# Fitting a nanobody to demethylmenaquinone methyltransferase

A valine near the N terminus of this bacterial demethylmenaquinone methyltransferase offered a binder both a greasy side chain to lean on and a strand backbone to pair with. The starting nanobody used both.

Target sequence: MDIVLVIPEDSIILDLGTGHGLVLIKFASKISSEGHVTGIDVWKNRDQSNNSFKSKQQLLQEKNLENRSDLKTADMIELPFENKKYDFVTASMAIHNIKPKQNRYKALDEATRVLKTEGLLIILDTGNHKKEYLSYLIALGYRIKYAKTYGIIGWWTGPWMSSYAIIAEKNYDMIEKGYLIIWFNKSFFPSKIRTF

Starting nanobody: QVKLEESGGGSVQTGGSLRLTCAASGRTFSRYLMGWFRQAPGKEREFVSGIYRSGSPFGYADSVKGRFTISRDNAKNTVDLQMNSLKPEDTAIYYCAADRWFIVGKLGSTTSYWGQGTQVTVSS

Folding the sequences together gives this model.
């Protein structure tokens, strides 16, 4: 039996590498007008014509979702959003193509930065990077809520096929503990000076 | 922090009804999704029903659809589960849970707040 994620109807959501907008549309259809879903992409696939961005905007209008969703052009390794803005950050088929490895880590760092404490990072992807991402997220202080490798079963918000899913919760103390770990590992001065 | 306490459990014959109440203490009750889970002897804890902060149900397990009704009262900080047409298969410890989101179907999270549970026994 697979699981289903249930989110509050007033959730604020960021979809990284939104592409065809399937995840964005699914979440926008599940939230109320008090919530919002932002989808971002750089729009550099084979249909990177002006039509790709505009067609996704038109689809949102046709489904009457534009009052609770929008699209932006942005690179996920440098997000144009403030810290702790989103309840949920999703990445469906988005991170596996980022090269080199350090840029994948930058994308995870940015996702973490814009995610609220106790918010969820949700990764649905293919390839061999599941253990890499789990190790990195655990080192950042995330609590792993769910991690499963799938054959041909894909879903969360729709009928996707995915190699694996990760759901990780940002610990409310994570950033402070992360700073403590970094300071202790690199220097004995700043950790002694900082009040906790 | 939220503290949850279930009441209303007991023994009833097949076809009977029970109403479970989950009372929450804490000034952030209205910020949580609320749910009922159950655990039968020798089985994993399973999702029964859940309810949004607004009071709209977000789901029922297939085994209880049409028989169980979830409701909440944010002013009283309570969540109720009305259980009708009870069957022996409904025998379990019923737990109230609170979280800012749920992963339903299978219990895999340790961050939800849980009550201590209340026993429901349905005799044939």
């Amino acid at each position: 039996m697979d699981i289903v994620l249930v989110i509050p109807e007033d959730s604020i959501i960021l979809d990284l590498g939104t592409g065809h907008g399937l995840v964005l549309i699914k979440f926008a259809s599940k939230i109320s007008s008090e919530g919002h879903v932002t989808g971002i992409d750089v729009w550099k696939n084979r249909d990177q014509s002006n039509n790709s961005f505009k067609s996704k905007q038109q689809l949102l209008q046709e489904k009457n979702l534009e009052n609770r969703s929008d699209l932006k052009t942005a690179d996920m390794i440098e997000l144009p959003f403030e810290n702790k803005k989103y309840d949920f950050v999703t990445a469906s088929m988005a991170i596996h193509n980022i090269k080199p490895k350090q840029n994948r880590y930058k994308a995870l760092d940015e996702a973490t930065r814009v995610l609220k404490t106790e918010g969820l990072l949700i990764i649905l992807d293919t390839g061999n990077h599941k253990k890499e991402y789990l190790s990195y997220l655990i080192a950042l202080g995330y609590r792993i809520k769910y991690a499963k490798t799938y054959g041909i079963i894909g879903w969360w918000t729709g009928p996707w096929m995915s190699s694996y899913a990760i759901i990780a919760e940002k610990n409310y103390d994570m950033i402070e503990k992360g700073y403590l770990i970094i300071w202790f590992n690199k220097s004995f001065f700043p950790s002694k000076i900082r009040t906790f | 922090q939220v503290k949850l306490e279930e009441s209303g459990g007991g023994s009833v014959q097949t076809g009977g009804s029970l109403r479970l109440t989950c009372a929450a203490s804490g000034r952030t009750f209205s910020r949580y999704l609320m749910g009922w889970f159950r655990q039968a002897p020798g089985k994993e804890r399973e999702f029964v029903s859940g309810i949004y902060r607004s009071g709209s149900p977000f789901g029922y397990a297939d085994s209880v659809k049409g028989r169980f009704t979830i409701s909440r009262d944010n002013a009283k900080n309570t969540v109720d589960l009305q259980m009708n047409s009870l069957k022996p298969e409904d025998t379990a410890i019923y737990y109230c849970a609170a979280d800012r989101w749920f992963i339903v179907g299978k219990l895999g999270s340790t961050t939800s707040y849980w009550g201590q549970g209340t026993q429901v026994t349905v005799s044939s």

That valine was target Val6 (numbering runs sequentially along each chain, with no antibody scheme). Binder Leu33 in CDR1 and Phe58 in CDR2 rested against it, while CDR3 made backbone hydrogen bonds to target Val4 and Val6. Binder Tyr52, Arg53 and Ser54 met the adjoining target loop, Pro8 to Asp10.

Each mutant was built on the best design so far, the incumbent, and judged against it. All structures and effects came from computing and comparing predicted interfaces, and none was measured.

## 1. F102G/T111Y

In the binder's CDR3, Phe102 paired its backbone with target Val6, while Thr111 had no consistent partner. With F102G/T111Y, predicted affinity fell.

Gly102 only grazed target Val4 and Val6, and Tyr111 found no steady contact. The nanobody shifted, gaining a salt bridge from its Asp99 to target Lys145 but losing contacts with target Glu9. Flexible glycine may have loosened the strand pairing, though the substitutions were not separated.

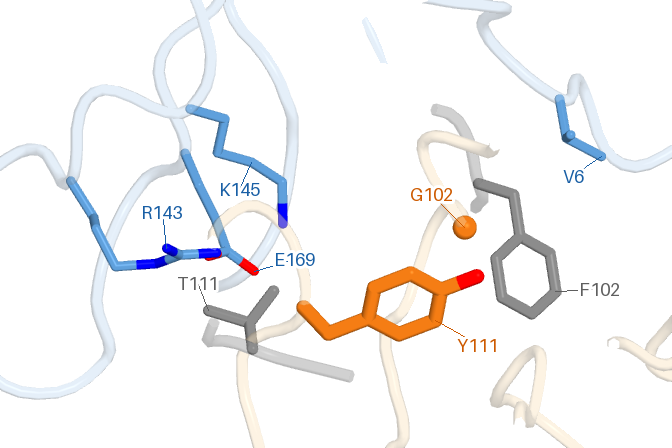
F102G/T111Y with target Val6, Arg143, Lys145 and Glu169, showing old side chains in gray, new ones in orange and target residues in blue. In every panel, a dashed line is a polar contact in that particular model; the description keeps to bonds found in a majority of the models.

## 2. F102P

This time binder Phe102, the backbone partner of target Val6, changed alone. For predicted binding, F102P was severely detrimental.

The nanobody could no longer be placed with confidence. Proline has no amide hydrogen to donate and constrains the backbone, so it probably disrupted the pairing between strands.

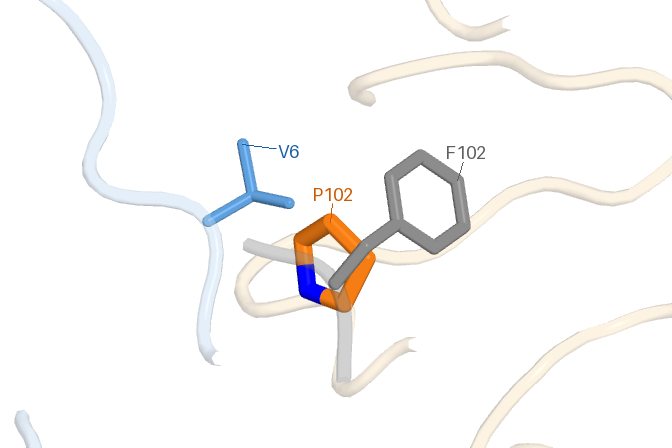
F102P beside target Val6.

## 3. L33I/Y52L

Binder Leu33 touched target Val6 and Pro8, and binder Tyr52 lay against target Glu9. The call for L33I/Y52L was that modelled binding went down.

Both replacements kept those partners, and Ile33 also reached target Ile7. The contacts did not explain the decline or show which substitution caused it.

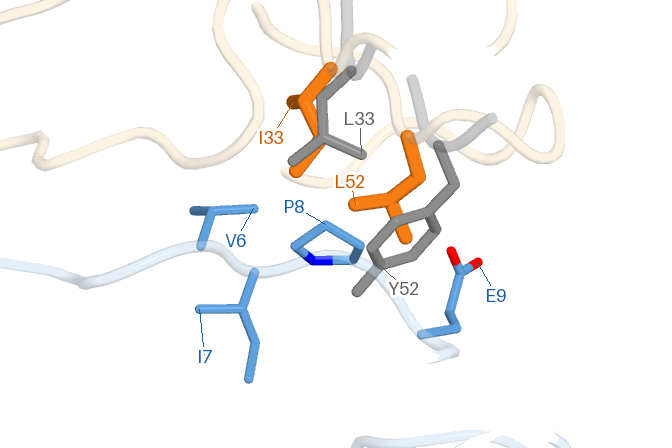
L33I/Y52L along target Val6, Ile7, Pro8 and Glu9.

## 4. G105T

Gly105, in the binder's CDR3, had no lasting contact with the target. Once G105T was made, the predicted interaction stayed about as strong, and the starting design remained the incumbent.

Thr105 brushed target Asp2 and Ile3, and binder Trp101 picked up target Ile7. There seemed to be room for a small side chain but little reward for it.

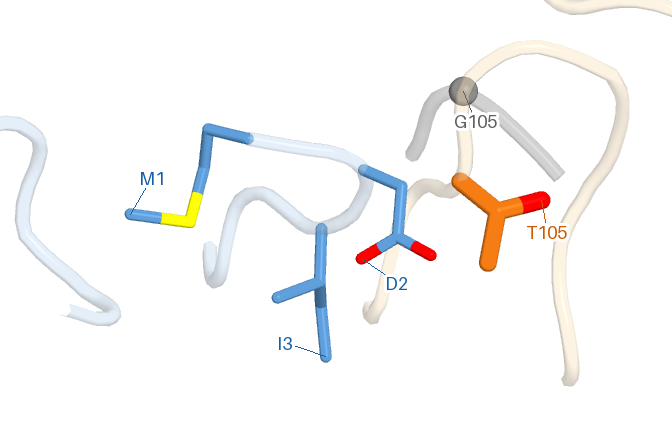
G105T near target Met1, Asp2 and Ile3.

## 5. F58W/K106P

Binder Phe58 leaned on target Val6, whereas Lys106 in CDR3 had no regular partner. Carrying F58W/K106P, the nanobody was predicted to bind better, and it became the incumbent.

Trp58 stayed on target Val6 and Pro106 skimmed target Met1 and Asp2, while binder Val104 lost its packing against target Val4. A larger ring may have covered the valine better, or proline may have steadied CDR3. Neither substitution was tested alone.

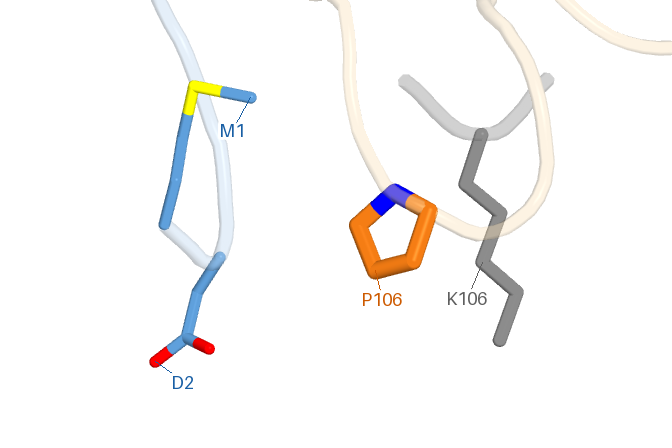
K106P near target Met1 and Asp2, with the old binder overlaid on the new pose.

## 6. W101Y

In the incumbent, Trp101 of CDR3 sat against target Leu120 and Lys145. With W101Y, computed affinity rose, and the substitution was kept.

Tyr101 preserved that packing and added a hydrogen bond to target Glu169. Tyrosine probably suited this mixed patch because it offers a ring to nonpolar carbons and a hydroxyl to a neighboring carboxylate.

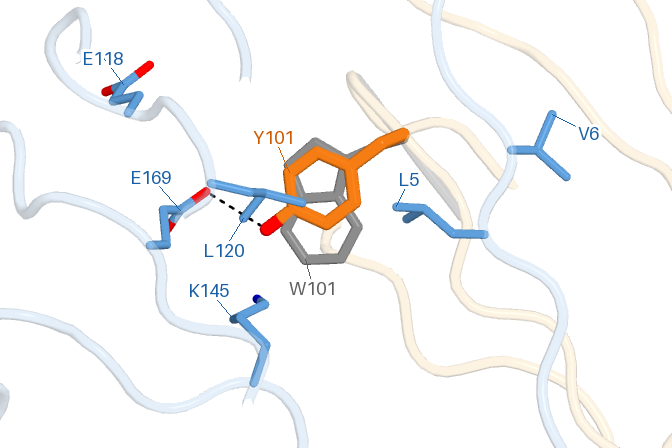
W101Y among target Leu5, Val6, Glu118, Leu120, Lys145 and Glu169.

## 7. Y52F/V104P

Binder Tyr52 touched target Glu9, and Val104 in CDR3 paired its backbone with target Val4. For modelled binding, Y52F/V104P was detrimental.

Phe52 still met target Glu9, and binder Thr111 gained a hydrogen bond to target Lys145. Pro104 pressed against target Val4 without the backbone bond. That loss was a plausible cause, although removing the tyrosine hydroxyl may also have mattered.

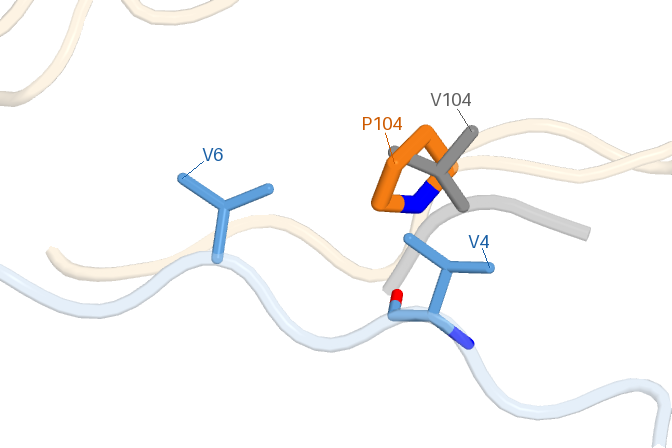
V104P opposite target Val4 and Val6.

## 8. F102I

By now binder Phe102 packed against target Val6 as well as bonding to its backbone. The prediction for F102I was that binding went sharply down.

Ile102 held the backbone bond but lost the packing. This suggested that strand pairing alone was insufficient, and that a shorter, branched side chain could not replace the aromatic ring, however hydrophobic it was.

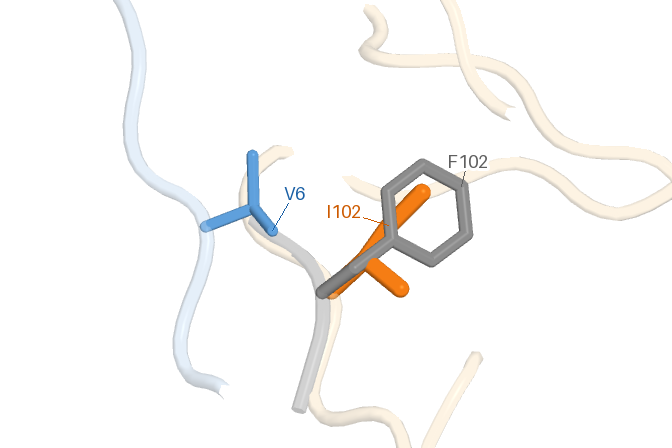
F102I next to target Val6.

## 9. Y52R

The ring of binder Tyr52 rested on Glu9 in the target loop. Once Y52R was made, the computed interaction was undermined.

Arg52 lay against the same glutamate without forming a salt bridge. Opposite charges need suitable geometry to pair, and the long, flexible arginine may have given up the ring's fit for little return.

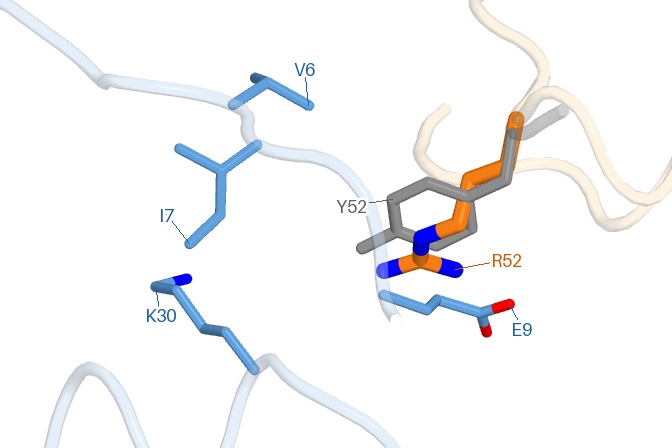
Y52R with target Val6, Ile7, Glu9 and Lys30.

## 10. L33Y

Leu33 in the binder's CDR1 nestled against target Val6, Ile7 and Pro8. Carrying L33Y, the nanobody was expected to bind far worse than the incumbent.

No reliable arrangement of the complex emerged, so there were no new contacts to inspect. Tyrosine was probably too bulky or too polar for this hydrophobic spot.

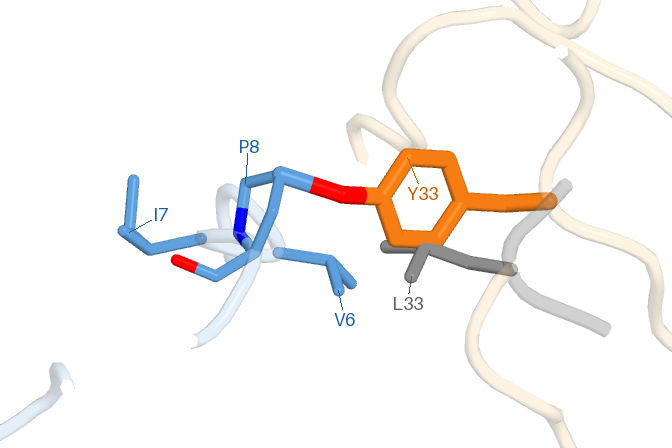
L33Y with target Val6, Ile7 and Pro8.

## 11. Y52H

Binder Tyr52, still lying against target Glu9, was exchanged for histidine. The call for Y52H was that predicted binding went up, making this mutant the incumbent.

His52 touched the same glutamate, so the contacts offered no clear explanation. A smaller polar ring may simply have fitted better beside the acidic loop.

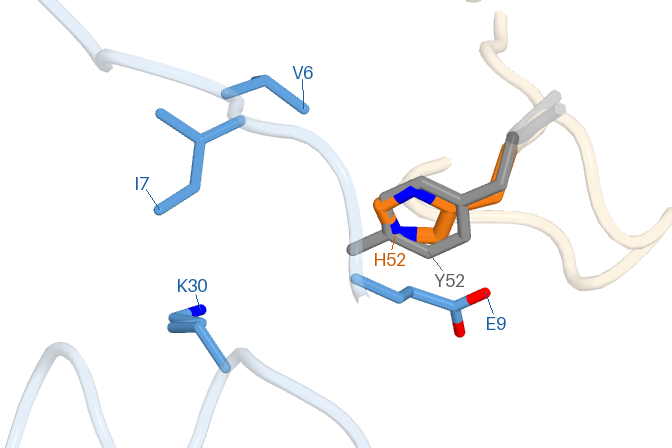
Y52H with target Val6, Ile7, Glu9 and Lys30.

## 12. I103K

Ile103, in the binder's CDR3, was tucked against target Ile3 and Ile167. With I103K, predicted affinity fell steeply.

Lys103 kept target Ile3 but traded Ile167 for Tyr146. Binder Tyr101 gained target Leu5 while losing its hydrogen bond to target Glu169, and binder Phe102 stopped packing against target Val6. Putting a charge among hydrophobic side chains apparently unsettled the neighboring stretch of CDR3.

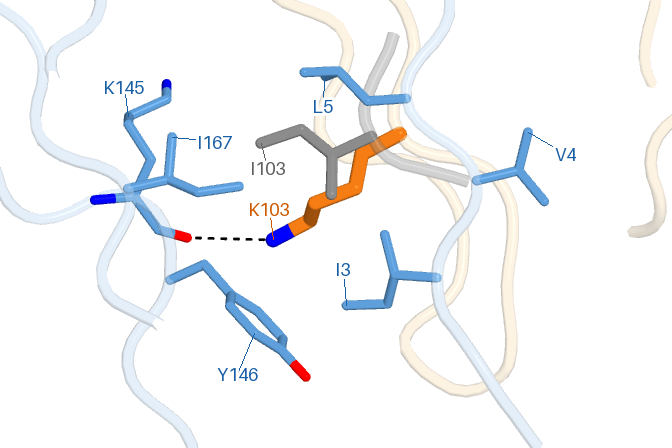
I103K among target Ile3, Val4, Leu5, Lys145, Tyr146 and Ile167.

## 13. H52N

The binder's recently adopted His52 sat against target Glu9. For computed binding, H52N was detrimental.

Asn52 kept that contact and added a hydrogen bond to the glutamate, as did binder Ser56, so the contacts did not account for the result. Perhaps ring shape mattered more than polar bonds that must compete with water.

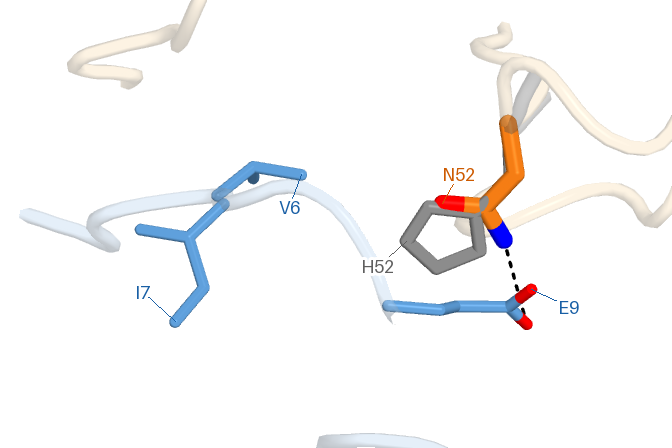
H52N near target Val6, Ile7 and Glu9.

## 14. R100V

Arg100 in the binder's CDR3 formed salt bridges with target Glu118 and Glu169. It also lay along Glu118 and hydrogen-bonded to its backbone. The verdict on R100V was that modelled binding went down.

Val100 made only glancing contact with target Pro8, and the nanobody changed position. A short, neutral side chain could not engage the acidic patch, which had probably helped orient the binder.

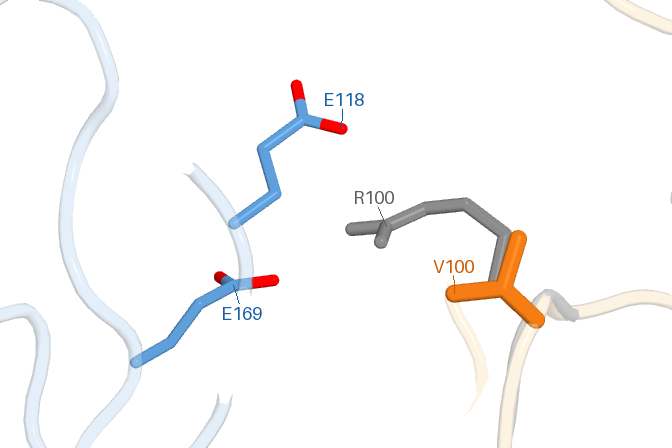
R100V with target Glu118 and Glu169.

## 15. V104E

Binder Val104 held target Val4 through a backbone hydrogen bond. Once V104E was made, the predicted interaction weakened.

Glu104 retained the bond and added packing against target Val4, but binder Ile103 lost touch with target Ile3. Glutamate is charged and favors strands less than valine does, and either property could have disturbed this nonpolar segment.

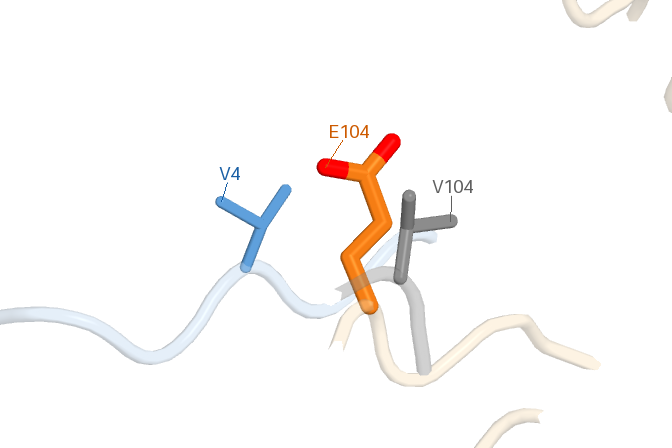
V104E opposite target Val4.

## 16. V104H

The same binder valine, paired with target Val4, next became histidine. Carrying V104H, the nanobody was predicted to bind worse than the incumbent.

His104 kept the backbone bond, leaving no obvious lost contact to blame. As with glutamate, the result was consistent with a preference for a nonpolar, strand-forming residue.

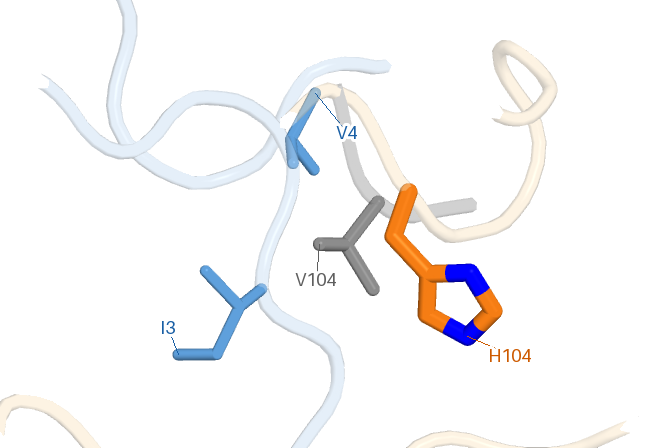
V104H beside target Ile3 and Val4.

## 17. P57T/V104I

Pro57 in the binder's CDR2 had no persistent target contact, and binder Val104 was still bonded to target Val4. With P57T/V104I, computed affinity stayed about where it was, and neither substitution was kept.

Thr57 remained without a steady partner, Ile104 preserved the backbone bond, and binder Ser56 gained a hydrogen bond to target Glu9. Isoleucine, nonpolar and beta-branched like valine, was probably a fair substitute, though the two effects could have cancelled.

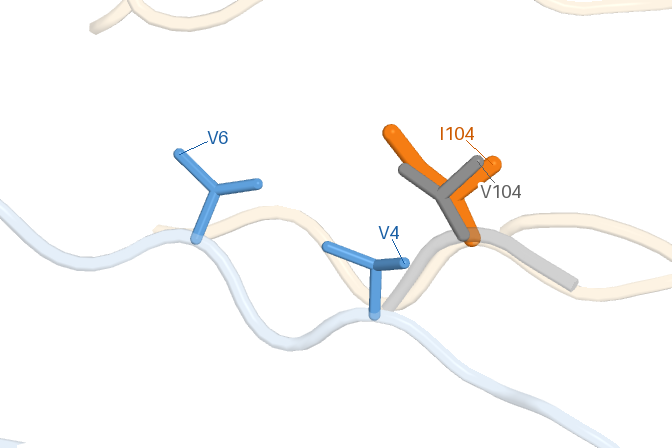
V104I opposite target Val4 and Val6.

## 18. S56E/G105I

Binder Ser56 in CDR2 lightly touched target Glu9, and binder Gly105 brushed target Asp2 and Ile3. For predicted binding, S56E/G105I was detrimental.

Ile105 settled against target Ile3, while Glu56 stayed at the fringe of target Glu9. Repulsion between the glutamates may have outweighed the new packing, but isoleucine could also have strained CDR3.

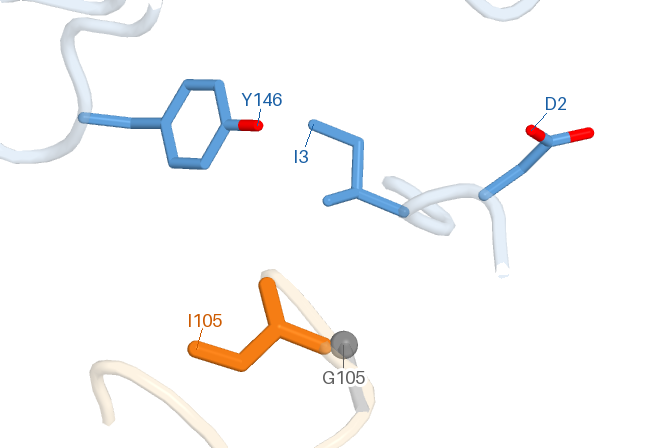
G105I near target Asp2, Ile3 and Tyr146.

## The resulting design

The best design was mutant 11, which carried Y52H/F58W/W101Y/K106P relative to the start. It was predicted to bind far better than the starting nanobody, with moderate confidence in the modelled interface.

Final sequence: QVKLEESGGGSVQTGGSLRLTCAASGRTFSRYLMGWFRQAPGKEREFVSGIHRSGSPWGYADSVKGRFTISRDNAKNTVDLQMNSLKPEDTAIYYCAADRYFIVGPLGSTTSYWGQGTQVTVSS

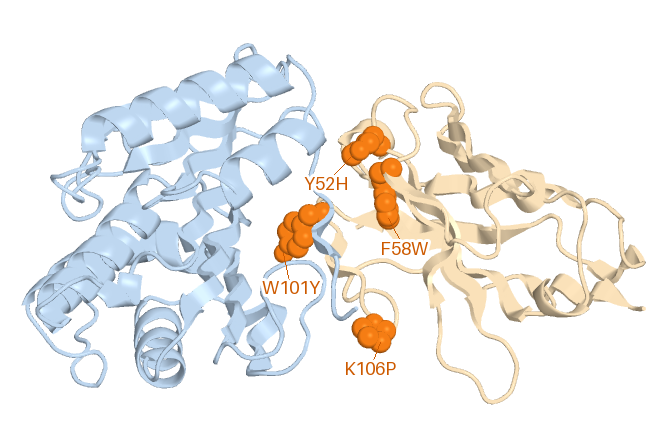
The whole final complex, with the target in pale blue, the binder in pale orange and the side chains of Y52H/F58W/W101Y/K106P as orange spheres.

## What this target wants from a binder

The predictions favored a CDR3 that paired with the target's N-terminal strand, with binder positions 102 and 104 bonding to the backbone of target Val6 and Val4. Side chains mattered too: the preferred binder had an aromatic Phe102, a hydrophobic Ile103 against target Ile3 and Ile167, and valine, or perhaps isoleucine, at 104. Binder Leu33 and Trp58 added nonpolar cover around target Val6, although the tryptophan's gain was inseparable from K106P.

Around that core, the predictions favored well-placed partners for the target's acids. Binder Arg100 bridged target Glu118 and Glu169, and binder Tyr101 combined packing with a hydrogen bond to the latter. Beside target Glu9, the compact polar ring of binder His52 did best among the residues tried. Binder Arg53 and Ser54 engaged target Asp10 and Glu9, respectively, but were never varied.

The changes most strongly disfavored in the binder were proline or isoleucine at 102, lysine at 103 and tyrosine at 33. The predictions also argued against losing Arg100, putting arginine or asparagine at 52, or placing a polar side chain at 104. Added contacts were no guarantee of stronger predicted binding, and every mutant that improved left the strand pairing intact.